Student: The target is a putative restriction endonuclease domain-containing protein from Bacteria, and the binder is a nanobody. Residues are numbered sequentially along each chain, not by an antibody scheme.
Target sequence: MNQIAARLLPDGLEPAWDIARLFPPQGGWSEEEYLSLPGNHLTEFDHGRVEVLEMPSESHQLLVAALYRALMAFVGVSRLGTVLFAPFPVKLWEGKLREPDIVFMRREHAERRHDKYWQGADLVMEVMSTDDPKRDRETKRREYAIAGIPEYWLVDPTRQTITVFILAADADCYTVRGVYGCGQEAAAESLPGFVIDVRALFENDL
Starting nanobody: QVQLVETGGGLVQPGGSLRLSCTASGFTSTKYIMTWYRQAPGKQRELVAVINTGRGATNYTDSVRGRFTISRDNTKNMVYLQMNSLKPEDTAVYYCNVNPSDSWGQGTQVTVSS

Here is the predicted structure of the unmutated complex.
């Protein structure tokens, strides 16, 4: 207990954050404690450890917002399901939660939605930060495949591409449906008719 | 009711091998996510390995990657943890867990004595 505040305060957290005064040591968090955190935190959970995420840039937020609006407009017309955006935990397995930038759950899978987290997802999208190590991207992709998430979109602002990963029935890893650049449309496999004009996305014209 | 039983623990010398088994009963699906965790005295429970039994996808914590292998036998409703090149640091009680039902076994002791 007496080391929790020291580990949180060096990152610029003010003492008025209730969270800083009540934290277990890293490695000592329960999933329930993580899901009950008060306040605005960009965090993920990895087997007792709370990982604090970097704050997004404006350009990152604009891309996420554009993707969210497009997906929400498409799925809302036909009431295909529910779209959320970070921060919101997606549970991959016991003790492992991620906060992807955008998540979608089909209406038929509504039983997997809970107030504080979703059990998996039907589509996940991630917008890369400029400091996104290849090892961390490969780890996250493997984790989403273990969780059985059928479709995963990786948006690369540096290359201005969208990579669409598909998890076939009973497959143990993703395959690439395509890598789409400016002048192309990225199309969802699991949502037929949903497309993103890649140039329009990166030019903030969606 | 899902019941999980871990077996295969024991005393082994450094560099040795053990195979742990996790048997699920009362669980009719062969498509679930199984994790192995371990807990050493005075330490928190930590992830060791995970498998999607329906798809075969696996992952490992860095400290065991290349030494431990998680696998399944869906005909026997069993998940295995093959532990090779064991080190004293691997000494712990090993637990299996099933998601989504969030069931735990009682654990099996692994002791690596130098």
Every structure and every outcome we discuss is a computer prediction, judged at the binding interface, and none has been measured. Round one takes the starting design as its parent, the running best, and changes Thr58 in CDR2 to Arg. Would the Thr58 to Arg variant bind the target weaker than the parent, or stronger?

Tutor: Stronger, the prediction says, so Arg58 is carried forward. Thr58 only grazes the target's Arg142 and Ile146. In the new model the backbone of Arg58 hydrogen-bonds to Arg142, while the binder's Pro100 gains contact with the target's Gln119 and its Trp104 with Glu94. The binder's Arg65 also no longer sits close to Arg142, which may ease a clash of like charges. The long Arg58 side chain itself shows no clear new contact, so its own share is uncertain.

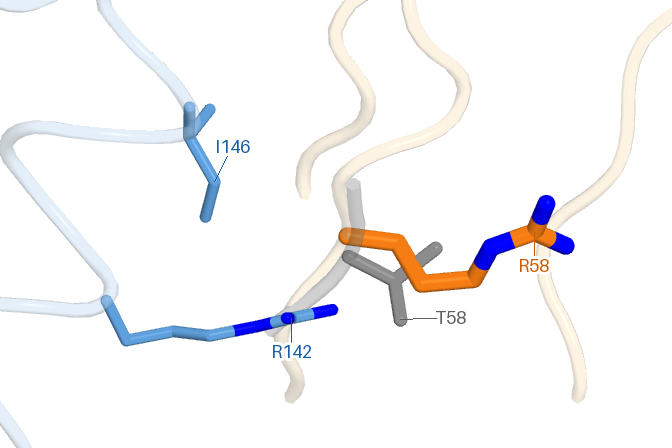
Thr58 (grey) to Arg (orange), with the target's Arg142 and Ile146 in blue. The close-ups each come from a single predicted structure, whose polar contacts are dashed; a bond that most other predictions lack is treated as absent in the text.

Student: Next is Gly56, also in CDR2, which lightly touches the target's Asp172. Weaker or stronger: the binder with Gly56 to Pro?

Tutor: Weaker, and by a large margin in the prediction, so the parent stays. Oddly, Pro56 touches more of the target than Gly56 does, resting against Ala171 and Asp172. The contacts therefore don't explain the drop. Perhaps the cause lies in the loop: glycine is the most flexible residue and proline the most rigid, so the swap may strain CDR2.

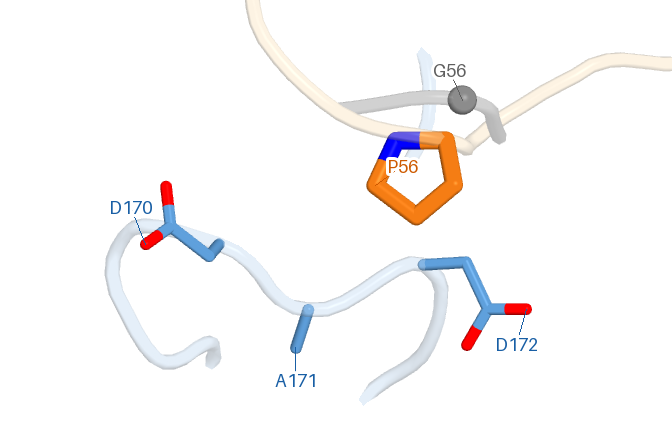
Gly56 to Pro, with the target's Asp170, Ala171 and Asp172.

Student: Now two CDR2 mutations together, Arg55 to Leu and Ala57 to Gly. If they were made, would binding to the target suffer?

Tutor: Yes, predicted binding would suffer badly, and the parent is kept. In the parent, the side chain of Arg55 hydrogen-bonds to the backbone of the target's Ala168 and Ala171 and lies against Gly148, Leu167 and Ala171. Ala57 sits on Ile146 and Asp172. The double mutant has no reliable predicted placement on the target, so there are no new contacts to read. Leu cannot make Arg's hydrogen bonds, which may be part of it, but the pair can't be separated.

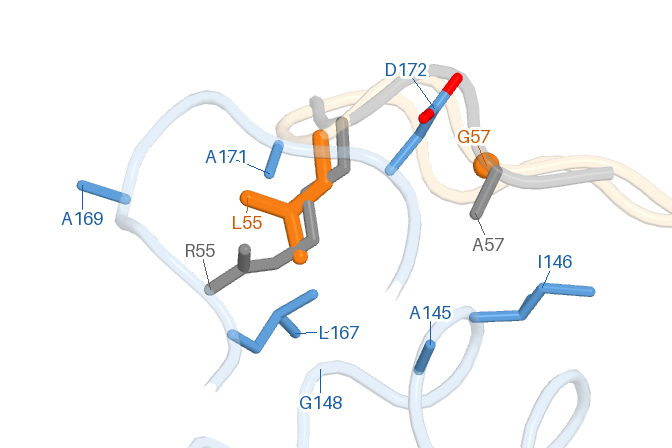
Arg55 to Leu and Ala57 to Gly, with the target's Ala145, Ile146, Gly148, Leu167, Ala169, Ala171 and Asp172.

Student: Another CDR2 pair: Arg55 to Ile and Arg58 to Val. Following these, how does the binder compare with the parent in its binding to the target?

Tutor: It is predicted to bind far worse, so neither mutation is kept. Arg55 has the same contacts to lose as before, and Arg58 has its backbone hydrogen bond to the target's Arg142. Again the model can't place the variant dependably. Ile, like Leu, has no polar group to replace Arg55's hydrogen bonds, a plausible cause, though Val58 may contribute too.

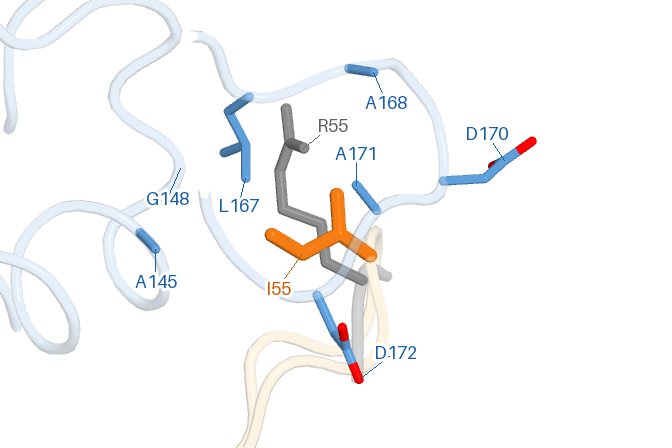
Arg55 to Ile, with the target's Ala145, Gly148, Leu167, Ala168, Asp170, Ala171 and Asp172.

Student: Over to CDR3, with Asn97 to Tyr and Asp102 to His. Does this pair favour binding or disfavour it?

Tutor: It disfavours binding, according to the prediction, and the parent stands. Yet the local picture looks good. Asp102 sits near the target's Glu94, negative beside negative, whereas His102 hydrogen-bonds to Glu94. Tyr97 keeps Asn97's contact with that same Glu94. The losses are elsewhere: the binder's Thr35 and Asn99 both come away from the target's Trp93, and Ile33 from Ala147. Losing that packing may outweigh the local gain, but the model doesn't say which mutation causes it.

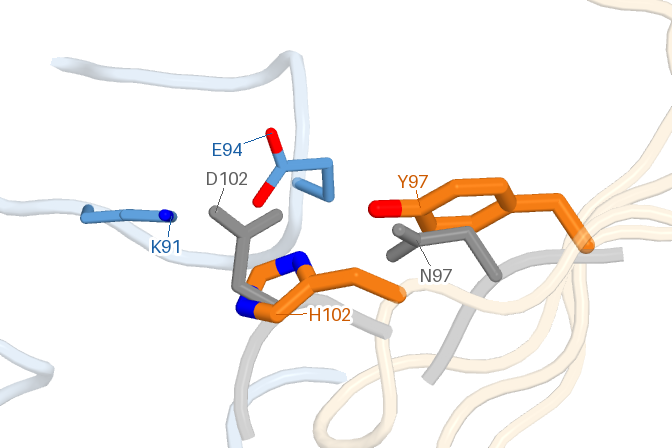
Asn97 to Tyr and Asp102 to His, with the target's Lys91 and Glu94.

Student: Back in CDR2, Arg55 to Asn comes with Arg58 to Ser. Would that variant bind the target weaker than the parent, or stronger?

Tutor: Probably neither; the two are predicted to be roughly equal, so the parent is unchanged. Asn55 trades one set of contacts for another. Its side chain hydrogen-bonds to the backbone of the target's Ala145 and rests on Asp170 and Ala171. Ser58 merely brushes Arg142 and Ile146, without the backbone hydrogen bond seen at Arg58. It seems a shorter polar side chain can stand in for Arg55, at least in this pairing.

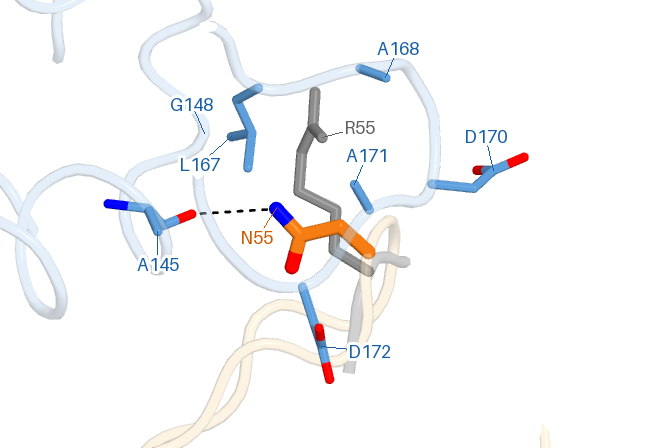
Arg55 to Asn, with the target's Ala145, Gly148, Leu167, Ala168, Asp170, Ala171 and Asp172.

Student: The same Arg55 to Asn now appears with Asp102 to Ser in CDR3, and Arg58 stays. Weaker or stronger: the binder with this pair?

Tutor: Stronger, by the prediction, and both mutations join the parent. Asn55 makes the same contacts as in the previous round. At 102, the negative charge facing the target's Glu94 is gone, and Ser102 hydrogen-bonds to both Lys91 and Glu94. Relief from that repulsion is a likely reason for the gain. Still, Asp102 to Ser was never tried alone, so the credit belongs to the pair.

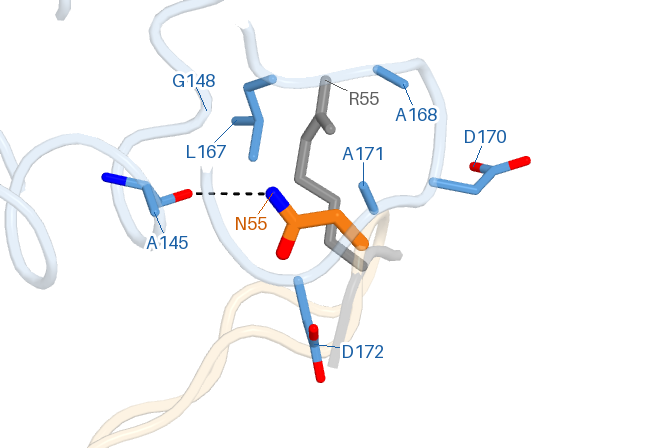
Arg55 to Asn, with the target's Ala145, Gly148, Leu167, Ala168, Asp170, Ala171 and Asp172.

Student: So the parent now has Asn55, Arg58 and Ser102. If Asn55 were changed to Pro, would binding to the target suffer?

Tutor: Yes, the predicted loss is large, and Asn55 stays. Pro55 still rests on the target's Asp170 and Ala171, and adds Asp172. What disappears is the hydrogen bond to the backbone of Ala145, and the binder's Ile33 also loses its contact with Ile146. Proline's side chain can't form hydrogen bonds, so that missing bond is a reasonable suspect. This mutation was made alone, so the loss is its own.

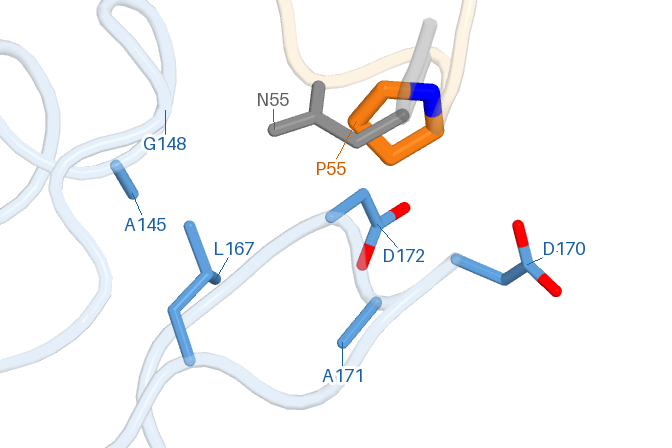
Asn55 to Pro, with the target's Ala145, Gly148, Leu167, Asp170, Ala171 and Asp172.

Student: Two more CDR2 residues change together: Val50 to Trp and Asn52 to Met. Following them, how does the binder compare with the parent?

Tutor: It is expected to bind far worse, so the parent holds. Val50 nestles against the target's Trp93 and Ile146. Asn52 also touches Ile146, and its side chain hydrogen-bonds to that residue's backbone. With the pair in place, the predicted pose can't be trusted, so no replacement contacts can be described. Trp is much bulkier than Val and may not fit there, though Met52 could be equally to blame.

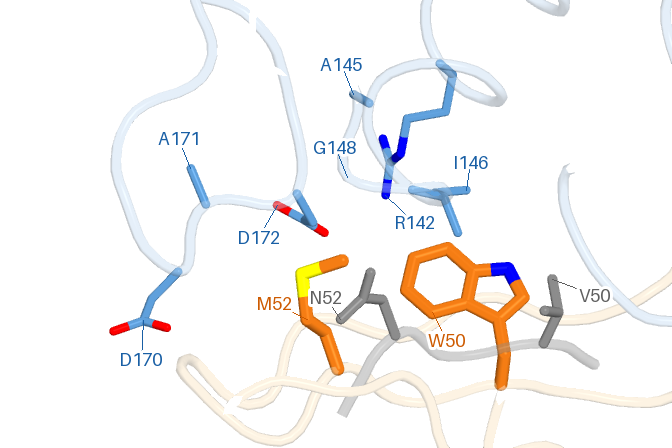
Val50 to Trp and Asn52 to Met, with the target's Arg142, Ala145, Ile146, Gly148, Asp170, Ala171 and Asp172.

Student: What about Asn59, near the end of CDR2, which sits against the target's Arg142? Does Asn59 to Tyr favour binding or disfavour it?

Tutor: It disfavours it in the prediction, plainly though not drastically, and Asn59 is retained. Tyr59 has only a glancing touch on Arg142 and Ile146, and the binder's Val50 loses its contact with Ile146. The larger aromatic ring may sit awkwardly here and disturb its neighbours.

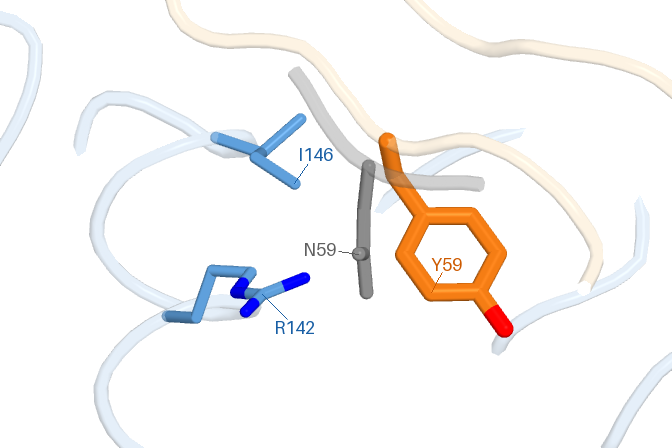
Asn59 to Tyr, with the target's Arg142 and Ile146.

Student: Asn52 comes up again, this time alone. Would the Asn52 to Phe variant bind the target weaker than the parent, or stronger?

Tutor: Much weaker, most likely, so the parent keeps Asn52. Here the loss can be pinned on position 52. Asn52's contact with the target's Ile146 includes a hydrogen bond to its backbone, and a Phe side chain is bulky and can't form one. That is the probable reason, although the variant has no dependable pose to confirm it.

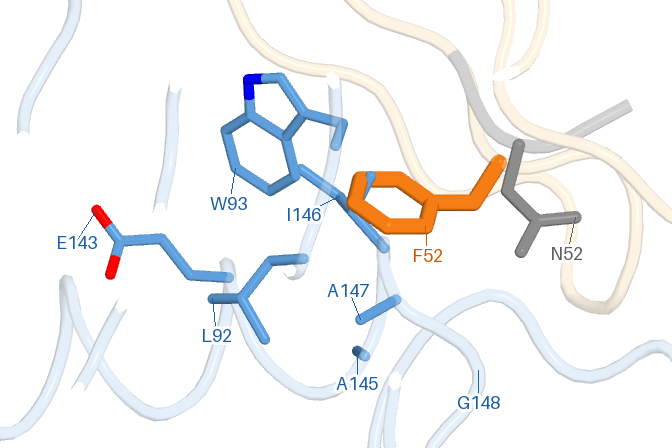
Asn52 to Phe, laid onto the earlier design's pose, with the target's Leu92, Trp93, Glu143, Ala145, Ile146, Ala147 and Gly148.

Student: Next, Val50 to Glu together with Asn55 to Tyr. Weaker or stronger: the binder with both?

Tutor: Weaker, and the predicted drop is large; the parent remains. Val50 gives up a place against the target's Trp93 and Ile146, and Asn55 its hydrogen bond to the backbone of Ala145. No trustworthy pose shows what replaces them. A charged Glu is a poor match for the greasy surface that Val50 touches, which may explain some of the loss, but Tyr55 can't be cleared.

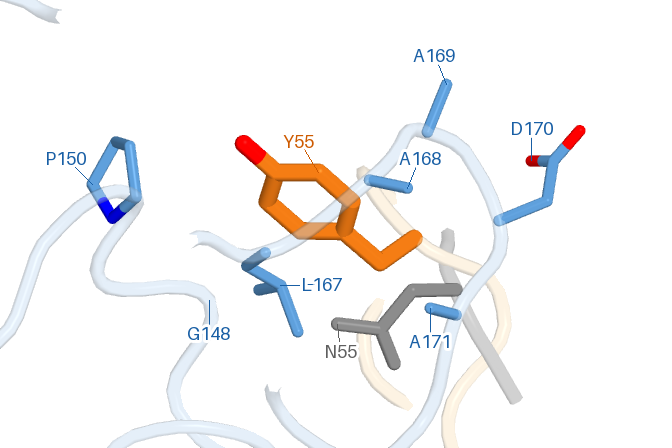
Asn55 to Tyr, with the target's Gly148, Pro150, Leu167, Ala168, Ala169, Asp170 and Ala171.

Student: In CDR3, Pro100 rests on the target's Gln119. If Pro100 were changed to Tyr, would binding to the target suffer?

Tutor: Yes, severely, according to the prediction, so Pro100 stays. Tyr100 finds no lasting contact with the target, and the damage spreads. The binder's Asn99 comes off Trp93, Ser102 loses its hydrogen bond to Glu94, and Trp104 loses its contact with Glu94. Proline is rigid, so it may help hold CDR3 in shape for those neighbours.

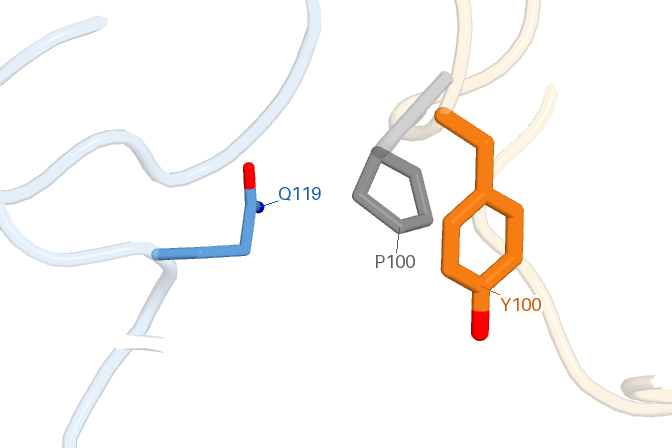
Pro100 to Tyr, with the target's Gln119.

Student: Ala57 in CDR2 touches the target's Ile146 and Asp172. Following Ala57 to Met, how does the binder compare with the parent?

Tutor: It binds far worse in the prediction, and Ala57 is kept. The variant can't be placed reliably, so its contacts are unknown. Met is much longer than Ala, and there may simply be no room for it between loop and target.

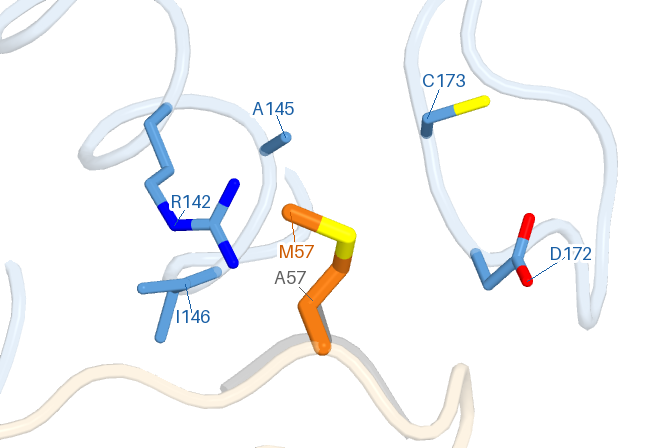
Ala57 to Met, with the target's Arg142, Ala145, Ile146, Asp172 and Cys173.

Student: Now a pair spanning two loops, Arg58 to Ser in CDR2 and Asn99 to Trp in CDR3. Does it favour binding or disfavour it?

Tutor: Neither, it seems; the prediction is about level, and the parent is not replaced. Asn99 sits on the target's Trp93 and hydrogen-bonds to Gln119. Trp99 gives up that hydrogen bond but spreads over Lys91, Trp93, Tyr117 and Gln119. Its broad aromatic contact may make up for the lost bond. Ser58 brushes Arg142 and Ile146 just as Arg58 does in this parent.

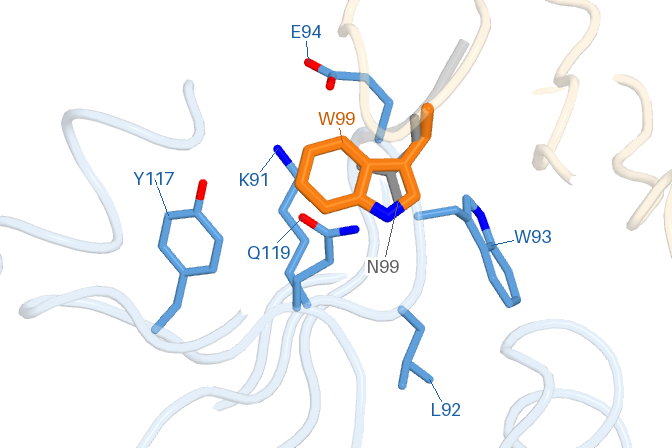
Asn99 to Trp, with the target's Lys91, Leu92, Trp93, Glu94, Tyr117 and Gln119.

Student: Asn99 changes again, to Lys, alongside Asn52 to Ser. Would this variant bind the target weaker than the parent, or stronger?

Tutor: Far weaker, as predicted, and the parent stands. At stake are Asn52's hydrogen bond to the backbone of the target's Ile146 and Asn99's contacts with Trp93 and Gln119. There is no dependable pose to show what survives. Lys99 would bring a positive charge near the target's Lys91, a possible source of repulsion, but Ser52 may matter as much.

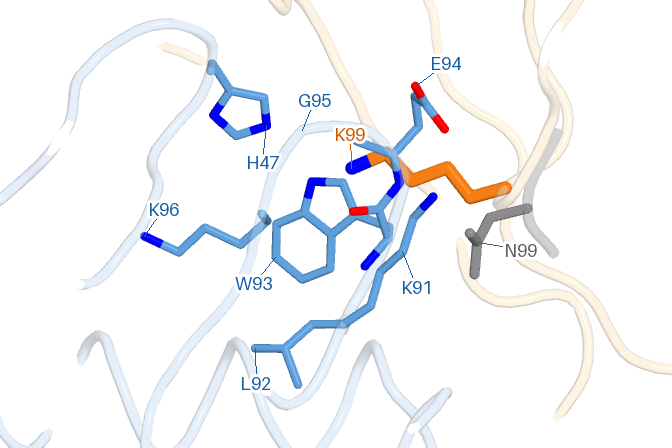
Asn99 to Lys, laid onto the earlier design's pose, with the target's His47, Lys91, Leu92, Trp93, Glu94, Gly95 and Lys96.

Student: And Asn55 to Glu with Arg58 to Ala: weaker or stronger?

Tutor: Weaker, again by a wide predicted margin, so neither is adopted. Asn55 rests on the target's Asp170, and Glu55 would set a negative charge beside that negative residue. Repulsion is a fair guess, but with no reliable pose, and Ala58 changed as well, it remains a guess.

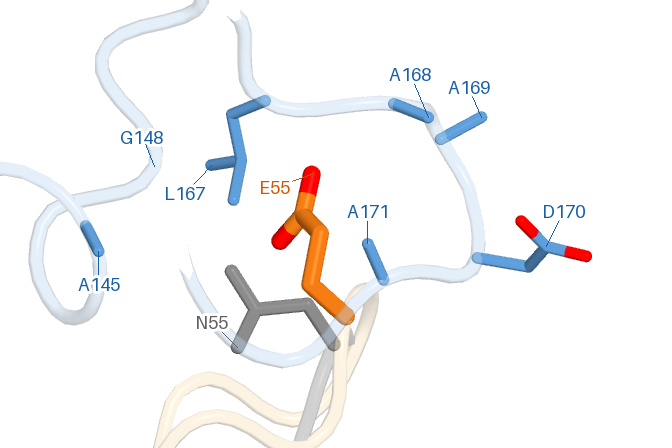
Asn55 to Glu, with the target's Ala145, Gly148, Leu167, Ala168, Ala169, Asp170 and Ala171.

Student: Which design comes out on top, then?

Tutor: The parent from the round that brought in Asn55 and Ser102. It differs from the start by Thr58 to Arg, Arg55 to Asn and Asp102 to Ser, and is predicted to bind far better than the start, with moderate confidence in its interface.
Final nanobody: QVQLVETGGGLVQPGGSLRLSCTASGFTSTKYIMTWYRQAPGKQRELVAVINTGNGARNYTDSVRGRFTISRDNTKNMVYLQMNSLKPEDTAVYYCNVNPSSSWGQGTQVTVSS

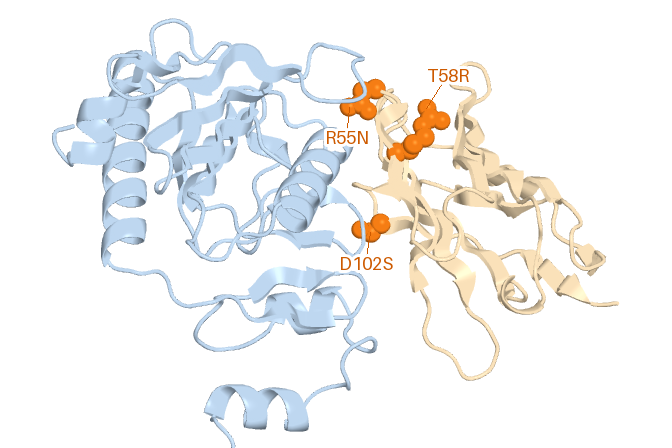
The whole final complex, target in pale blue and binder in pale orange, with the side chains that differ from the start as orange spheres.

Student: What does this target want from a binder?

Tutor: The predictions favour a compact, mostly uncharged CDR2 over the target's Ile146 and the 170 to 172 loop. Position 52 wants Asn, which can hydrogen-bond to the backbone of Ile146; Phe alone fails there, and Met and Ser fail in pairs. Position 55 suits Asn. Pro alone is harmful, and Leu, Ile, Tyr and Glu all appear in failing pairs. Keep Gly56 and the small Ala57, since Pro56 and Met57 each do great harm alone. Val50 looks best left small and greasy, though Trp and Glu were tried only in pairs. Asn59 is better than Tyr.

Position 58 is more forgiving: Arg improves on Thr, yet Ser holds level in two pairs.

In CDR3, keep Pro100. At 99, Asn works and Trp may too, while Lys is doubtful. At 102, facing Glu94, a small polar Ser looks better than a negative Asp, though that rests on a paired change. His102 came with Tyr97 in a weaker variant, so one good local hydrogen bond is no guarantee.

Ile33 against Trp93 and Ile146, and Tyr37 and Leu47 against His47, complete the modelled interface. They were never varied, so leaving them alone is the cautious choice.